Design review of an antibody Fv against the Catenovulum Hpt protein

The target was the Hpt protein from Catenovulum: MSDVPVYDPNVLTSLIGDDQQSIQEYKSEFLKQCVPSLREIAAAFNKNDKTAVKEAAHYLKTSAKAVGALRCANRLQAIEDSALAEQRAELKQHITQLQTDIRDLKKEFR

The starting Fv, numbered sequentially along each chain, was: VH: DVQLQESGPGLVKPSQSLSLTCTVTGYENDDHAQENWIRQFPGNKLEWMGYILFYDRVSYNPSLKSRISITRDTSKNQFFLQLNSVTTEDTATYYCAIYGKKSKYWGQGTLVTVSA VL: DIVLTQSPTIMSVSPGEKVTLTCSASSSVRSSRFYWYQQKPGSSPKVWIYSTSNLASGVPARFSGSGSGTSYSLTISSMEAEDAASYFCLQRSNGQKTFGGGTKLELK

A model of the two together, with the target as the first chain:
């Protein structure tokens, strides 16, 4: 379990500047991406397809890092690592916790 | 480890489109990378042309905004420049570059001449 | 948009002399988003100084950077032959990037 912050607003501003409309659009797109990405990760987990789990988690992690969703990014890294190490119980726990981390992020996005 | 290579035609006729590909190797996905195009004119002046970010969001130099398109294909580790309606003033060396959090990577550059 | 002006276009300096290159911005820029690039003939530009004062990896300690607001400088404490190159400033803001016109630094 990581103590990283849920959200760092400075990440986006260092990439794109302070345009609040653009910032809100990136936040909204990330939350929209989370739904199909969670579904894809869960489906790959159910098939016991470690490569597909890793690839789906990596895809969302790249976006999480860019938007400043640091806790989500750390969780997604743990999902990749657990999948490649074939640690299925740990992998399941991380996938479950990712849902909570996304809800916490949504609160920080306000 | 990250290497970038520009490719495309070295000669383009006026009023046509210039299309370039940047092929990326050794990319590890642990940076918040911007995928950029930059050009250098005869006389050495540098101009940032634009970048593409996650969700295919682009930012373009305003002087090029009506003529430029930057896209990518992540399955091939490539990103692309299209510049429409070129003139001889678009003759330059074109660079692709990735600006990551830890590192900045540039290609070697490719000369594009716009000539009738 | 922000215009970065570097003058003169060419500067000739004797070995061992102190060199100061300047870059003026048309409006205030953030020092954390201000850069210097070095370019030698036949090569792509390289980030030389980032965030105004931080030397990129491999840059000799004789280089330094300073500035804020609209006025920035790159200093070489003692000119060496390998320092002859073109130097460009760059700023980034609001999703845009602007290069200065460059100064060609020559060994006299």
């Amino acid at each position: 379990m990581s103590d990283v912050p849920v959200y760092d607003p400075n990440v986006l501003t260092s990439l794109i500047g302070d345009d609040q409309q653009s910032i809100q659009e990136y936040k909204s797109e990330f939350l929209k991406q989370c739904v199909p990405s969670l579904r894809e990760i869960a489906a790959a987990f159910n098939k016991n397809d470690k490569t597909a789990v890793k690839e789906a988690a990596h895809y969302l992690k790249t976006s999480a890092k860019a938007v400043g969703a640091l806790r989500c990014a750390n969780r997604l890294q743990a999902i990749e690592d657990s999948a490649l190490a074939e640690q299925r119980a740990e992998l399941k726990q991380h996938i479950t916790q990712l849902q909570t981390d996304i809800r916490d992020l949504k609160k920080e996005f306000r | 480890d990250v290497q970038l290579q520009e490719s495309g035609p070295g000669l383009v006729k006026p009023s046509q489109s210039l299309s370039l590909t940047c092929t990326v190797t050794g990319y590890e996905n642990d940076d918040h990378a911007q995928e950029n195009w930059i050009r250098q004119f005869p006389g050495n002046k540098l101009e940032w042309m634009g970048y593409i970010l996650f969700y295919d969001r682009v930012s373009y130099n305003p002087s090029l905004k009506s003529r430029i398109s930057i896209t990518r294909d992540t399955s091939k580790n490539q990103f692309f420049l299209q510049l429409n309606s070129v003139t001889t003033e678009d003759t330059a060396t074109y660079y692709c570059a990735i600006y990551g959090k830890k590192s900045k990577y540039w290609g070697q550059g490719t000369l594009v001449t716009v000539s009738a | 948009d922000i215009v970065l002006t570097q003058s003169p276009t060419i500067m000739s300096v004797s070995p061992g002399e102190k060199v100061t290159l300047t870059c003026s911005a048309s409006s205030s820029v953030r020092s954390s988003r201000f850069y210097w690039y070095q370019q030698k003939p036949g090569s792509s530009p390289k980030v030389w100084i980032y965030s105004t004062s931080n030397l990129a990896s491999g840059v000799p300690a004789r280089f330094s950077g300073s500035g804020s607001g609209t006025s920035y400088s790159l200093t070489i404490s003692s000119m060496e032959a390998e320092d002859a190159a073109s130097y460009f400033c760059l700023q980034r803001s609001n999703g845009q990037k602007t290069f200065g016109g460059g100064t060609k630094l020559e060994l006299k």

All structures and binding effects described here were predicted by computation, not measured in a laboratory.

The first candidate, valine in place of VH Phe54, was predicted to leave the Fv about as able to bind as the starting template. In CDR-H2, the phenylalanine had rested against target Leu12, Tyr26, Ser63, Ala66 and Val67. Valine no longer reached Leu12 or Val67, but new packing of VH Tyr27 on target His58 and VH Ala33 on target Ala66 may have compensated. The template kept Phe54.

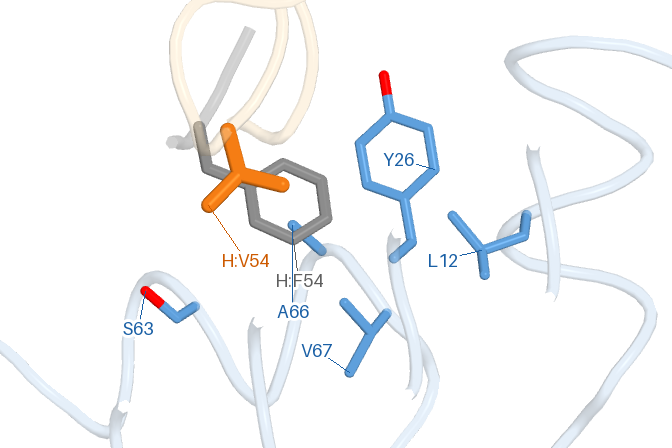
Valine (orange) in place of VH Phe54 (gray), with target Leu12, Tyr26, Ser63, Ala66 and Val67 in blue. Each close-up shows one of several predicted models, with close polar atoms joined by dashes; the description keeps to bonds found in a majority of the models.

With arginine in place of VH Tyr55, modelled binding was weaker. This CDR-H2 tyrosine had lain against target Tyr26, Glu29, Phe30 and Gln33, hydrogen bonding to Gln33 and the Phe30 backbone. The variant could not be placed reliably, so the loss of that fit was only a likely cause.

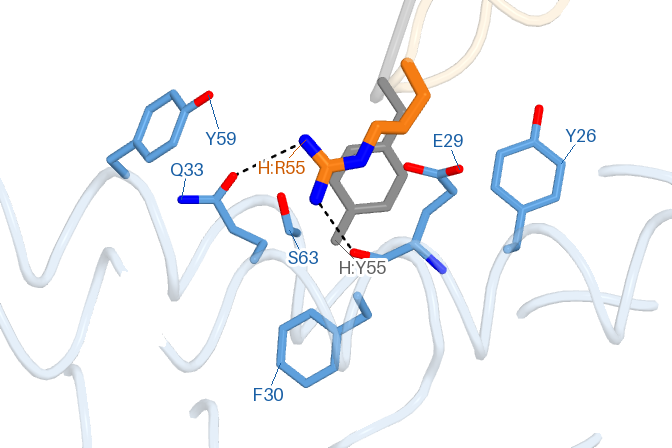
Arginine in place of VH Tyr55, with target Tyr26, Glu29, Phe30 and Gln33.

Proline in place of VH Arg57 was predicted to hurt binding. The arginine had formed salt bridges with target Glu25 and Glu29 and leaned on Tyr26. No dependable complex emerged, though proline would remove the charge and might distort CDR-H2.

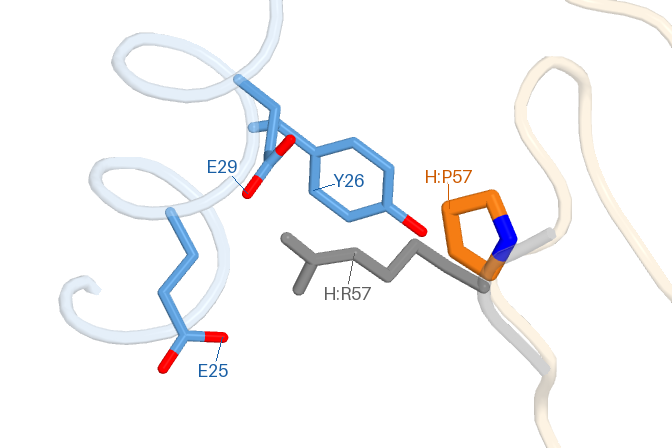
Proline in place of VH Arg57, laid onto the earlier pose beside target Glu25, Tyr26 and Glu29.

Arginine in place of VH Asp31, in CDR-H1, seemed to help in the predictions. The aspartate had made no lasting contact, and arginine only grazed target Tyr59. So light a touch explained little, although a positive charge may have suited this acidic target. The candidate became the template.

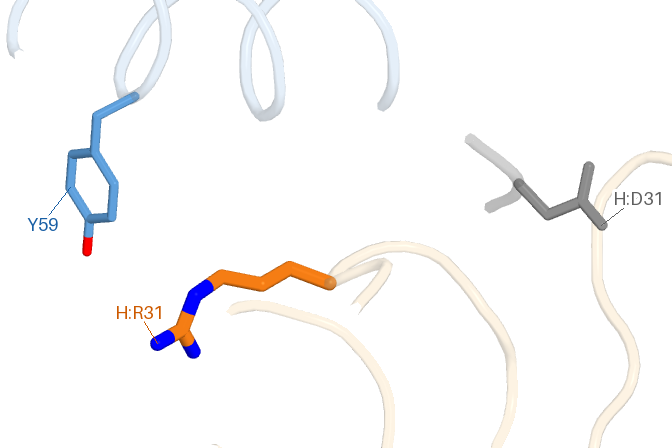
Arginine in place of VH Asp31 near target Tyr59, with the old binder laid onto the new pose.

Isoleucine in place of VH Arg57 was expected to leave the Fv far less able to bind. It could not form arginine's salt bridges to target Glu25 and Glu29, which may have mattered on this template, but its binding geometry was too uncertain to tell.

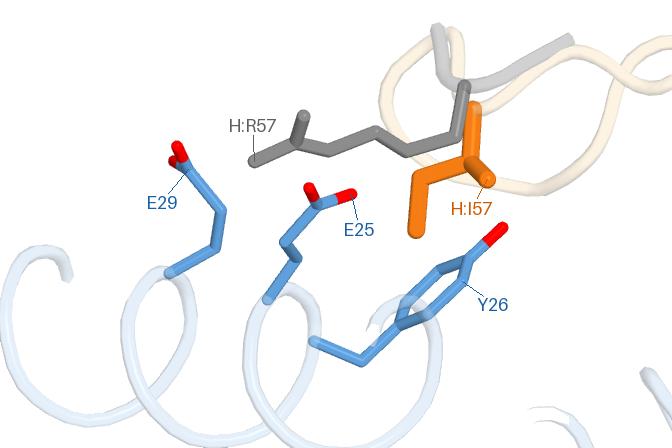
Isoleucine in place of VH Arg57, laid onto the earlier pose beside target Glu25, Tyr26 and Glu29.

All told, phenylalanine in place of VH Leu53 gave far stronger computed binding. Leucine had met only target Tyr26, whereas the ring also reached Leu15 and Ile16, probably letting CDR-H2 fill a hydrophobic patch between helices. VH Arg31 gained a hydrogen bond to target Thr62, VL Asn94 another to the target Asp18 backbone, and VH Arg57 settled against target Glu25. VH Tyr55 left target Tyr26, and VL Arg30 and Arg33 lost their salt bridges to target Asp18. The change was carried forward.

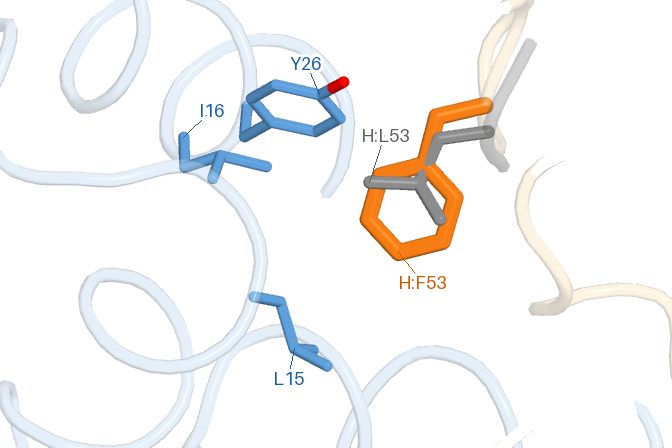
Phenylalanine in place of VH Leu53, with target Leu15, Ile16 and Tyr26.

Isoleucine in place of VH Phe54 hurt predicted binding. It held on to target Tyr26 and Ala66 but lost Val67. Despite some gains elsewhere, VH Arg31 and His32 also lost hydrogen bonds to target Thr62 and Ser63, respectively. Since valine had given up Val67 without penalty on the starting template, the CDR-H1 losses may have mattered more.

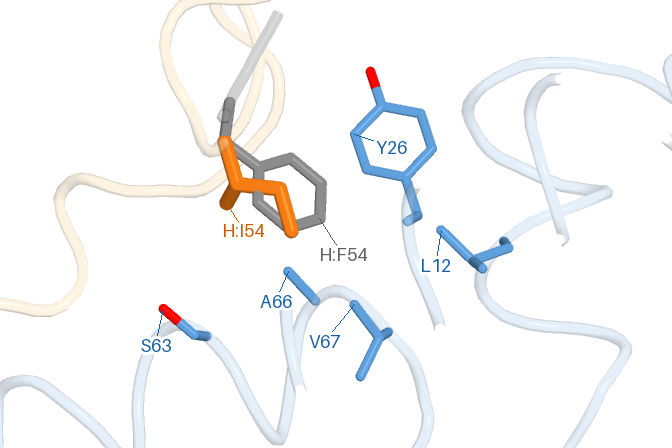
Isoleucine in place of VH Phe54, with target Tyr26, Ala66 and Val67.

Tyrosine in place of VH His32, together with lysine in place of VL Arg30, seemed to hurt in the modelling. Histidine had nestled against target Thr62, Ser63 and Ala66 and hydrogen bonded to Ser63. Tyrosine lay against target Leu15 and Lys65 instead, and the bond from VH Arg31 to target Thr62 disappeared. In CDR-L1, lysine brushed target Asp18, where arginine had lacked stable contact. The VH change looked more disruptive, but neither was tested alone.

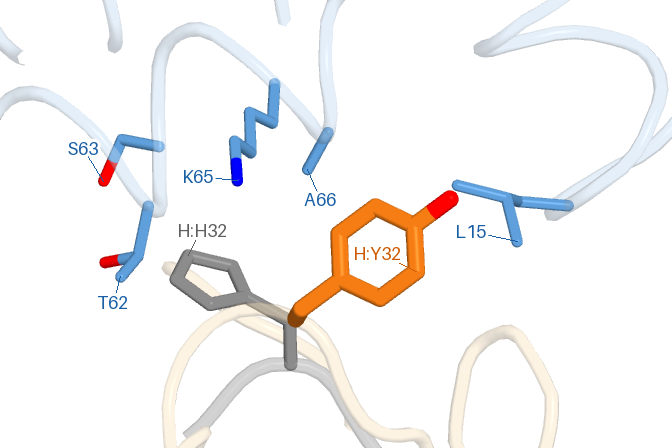
Tyrosine in place of VH His32, with target Leu15, Thr62, Ser63, Lys65 and Ala66.

Isoleucine in place of VH Arg57, paired with lysine in place of VH Ser59, was predicted to leave the Fv better able to bind. Isoleucine kept the packing against target Glu25 and Tyr26 but gave up Glu29, salt bridge included. Lysine just reached target Asp19, whereas serine had made no consistent contact. The same isoleucine had fared far worse earlier, so the lysine's charge, the since-acquired VH Phe53, or both may have made arginine dispensable. Both changes entered the template.

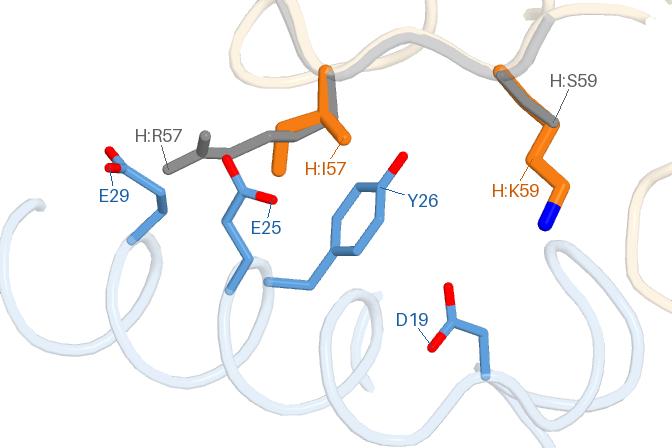
Isoleucine and lysine in place of VH Arg57 and Ser59, with target Asp19, Glu25, Tyr26 and Glu29.

The candidate with phenylalanine in place of VH Tyr55 was computed to bind more weakly. Its ring still met target Glu29 and Phe30 and now touched Ser63, but both the packing and the hydrogen bond with Gln33 were gone. This suggested that the hydroxyl mattered, and that a new bond from VH His32 to the target Thr62 backbone was no substitute.

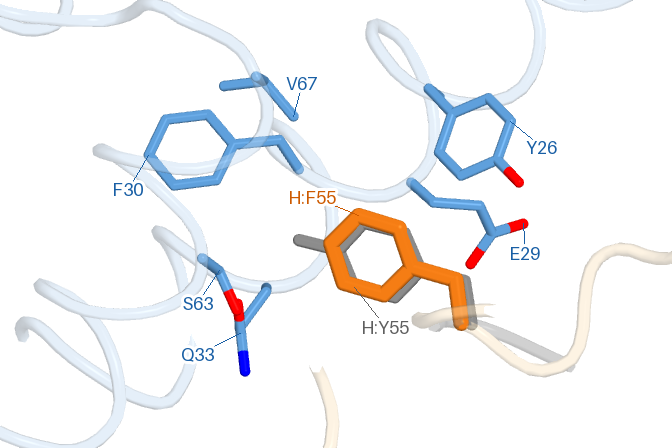
Phenylalanine in place of VH Tyr55, with target Glu29, Phe30, Gln33 and Ser63.

Glutamate in place of VH Ala33 seemed to do little to predicted binding. Neither residue engaged the target steadily from this CDR-H1 position, although neighboring VH His32 slipped off target Ala66. The template kept alanine.

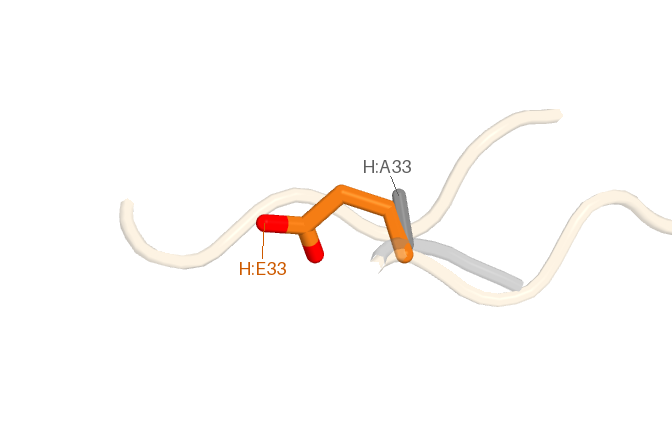
Glutamate in place of VH Ala33, with no target residue near enough to draw.

Tyrosine in place of VH Phe54 was expected to leave the Fv much less able to bind. Phenylalanine had sat among target Tyr26, Ala66 and Val67, a largely nonpolar site that may have offered a hydroxyl neither room nor a partner. There was no trustworthy model of the complex to confirm this.

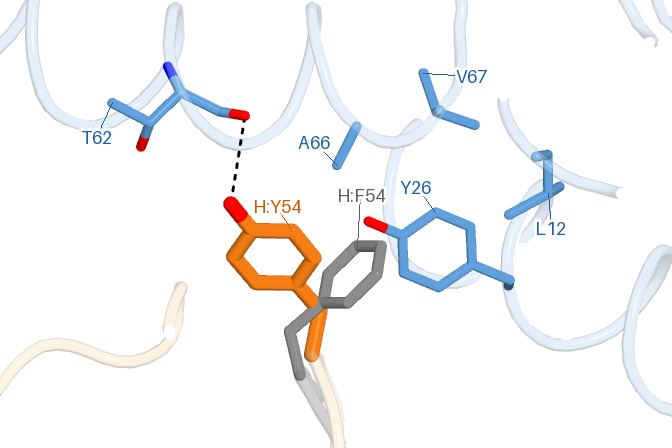
Tyrosine in place of VH Phe54, with target Leu12, Tyr26, Thr62, Ala66 and Val67.

Overall, phenylalanine in place of VH Ile57 gave weaker modelled binding. The ring added target Glu29 to the existing Glu25 and Tyr26 contacts, and VH His32 and Phe54 also gained contacts. However, VH Tyr55 stopped packing against target Gln33, so the bulkier residue may have unsettled a more valuable neighbor.

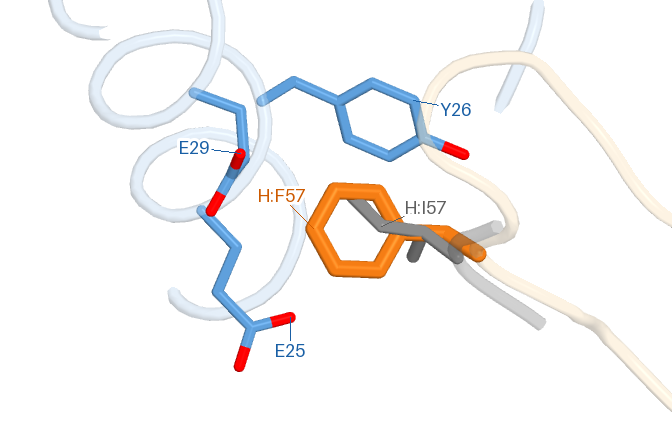
Phenylalanine in place of VH Ile57, with target Glu25, Tyr26 and Glu29.

Serine in place of VL Arg33, with arginine in place of VL Gly95, was predicted to hurt binding. In CDR-L1, serine lost faint contacts with target Thr13 and Ser14. In CDR-L3, glycine's backbone hydrogen bond to the target Ile16 backbone gave way to arginine resting on target Asp19. Either change could have been responsible.

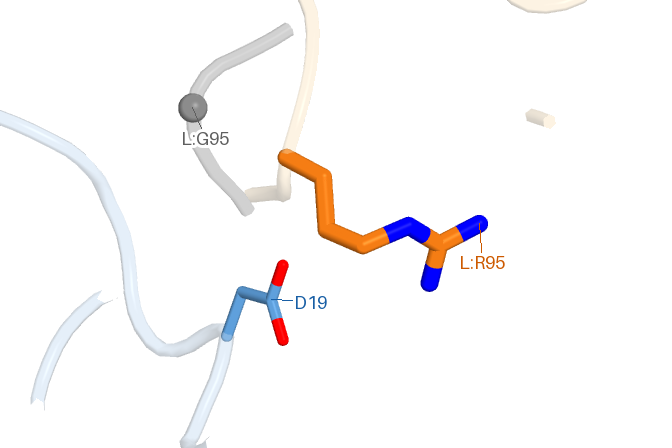
Arginine in place of VL Gly95 near target Asp19, with the old binder laid onto the new pose.

Lysine in place of VL Arg92 appeared to make no real difference in the predictions. This CDR-L3 arginine had hydrogen bonded to the backbone of target Ser14, while lysine found no regular partner, suggesting that the bond contributed little. The template kept arginine.

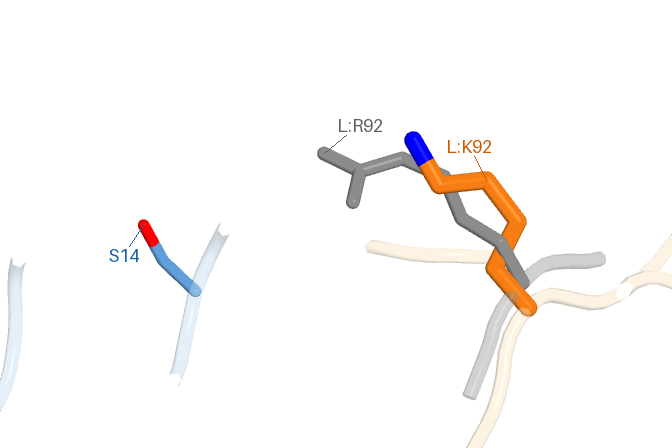
Lysine in place of VL Arg92, with target Ser14.

Aspartate in place of VH Tyr55 was computed to leave the Fv far less able to bind. Its placement remained unresolved, but a short acid would probably forfeit the ring's contacts with target Glu29, Phe30 and Gln33 and be repelled by Glu29.

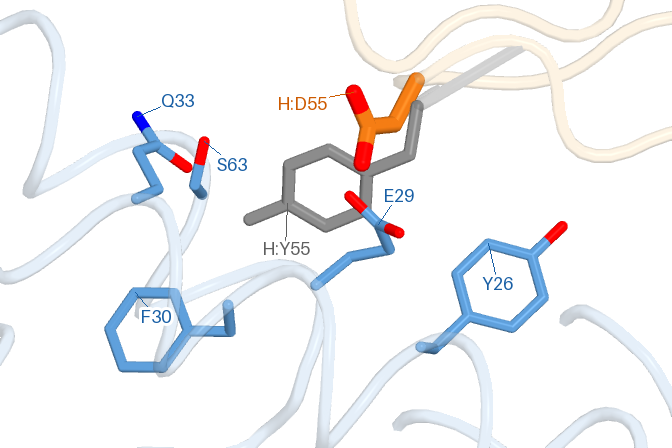
Aspartate in place of VH Tyr55, laid onto the earlier pose beside target Glu29, Phe30 and Gln33.

On balance, alanine in place of VL Gly95 left modelled binding about the same. The backbone bond to target Ile16 was lost, perhaps offset by alanine meeting target Asp19, VL Arg33 settling on target Thr13, and a backbone hydrogen bond between VL Ser93 and target Asp18. The template kept glycine.

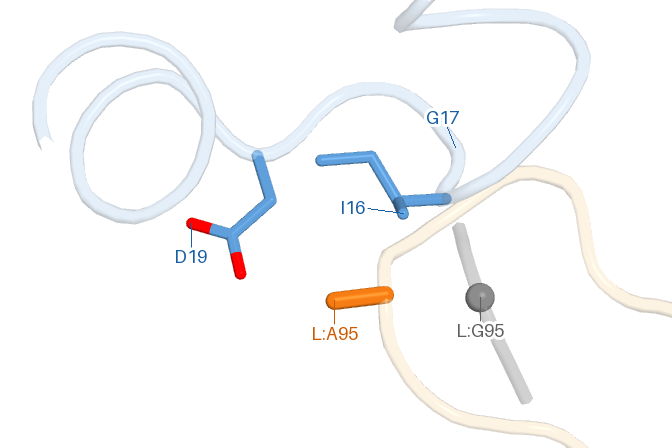
Alanine in place of VL Gly95, with target Ile16, Gly17 and Asp19.

The best design carried VH Arg31, Phe53, Ile57 and Lys59, with VL unchanged. It was predicted to bind far better than the start, through a confidently modelled interface.

Its sequence was: VH: DVQLQESGPGLVKPSQSLSLTCTVTGYENDRHAQENWIRQFPGNKLEWMGYIFFYDIVKYNPSLKSRISITRDTSKNQFFLQLNSVTTEDTATYYCAIYGKKSKYWGQGTLVTVSA VL: DIVLTQSPTIMSVSPGEKVTLTCSASSSVRSSRFYWYQQKPGSSPKVWIYSTSNLASGVPARFSGSGSGTSYSLTISSMEAEDAASYFCLQRSNGQKTFGGGTKLELK

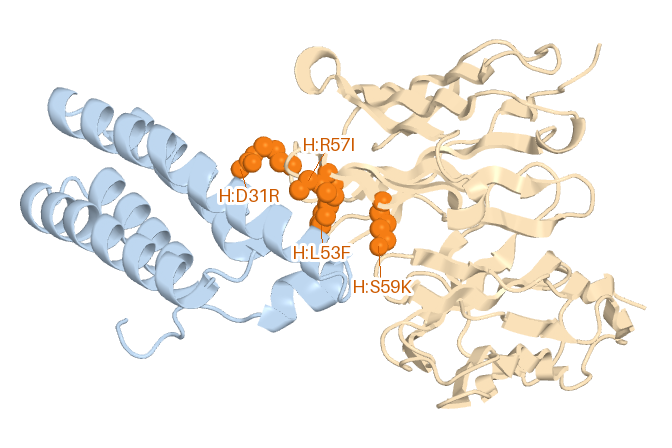
The whole final complex, with the target pale blue, the binder pale orange and side chains that differ from the start as orange spheres.

The predictions favored an aromatic core in CDR-H2: VH Phe53 against target Leu15, Ile16 and Tyr26, VH Phe54 against target Tyr26, Ala66 and Val67, and VH Tyr55 against target Glu29 and Phe30 with its hydroxyl bonded to Gln33. Beside it they favored hydrogen bonding side chains, VH Arg31 and His32, along the target helix from Tyr59 to Ala66. Isoleucine suited VH position 57 in the company of VH Phe53 and Lys59, but not on a template lacking both. VH Gln34, never varied, bonded to the target backbone, as did VL Arg92 and Gly95, which tolerated conservative changes.

In VH, the predictions argued against tyrosine or isoleucine at position 54, arginine, phenylalanine or especially aspartate at 55, and proline or phenylalanine at 57. They also disfavored VH Tyr32 with VL Lys30, and VL Ser33 with VL Arg95, each judged only as a pair.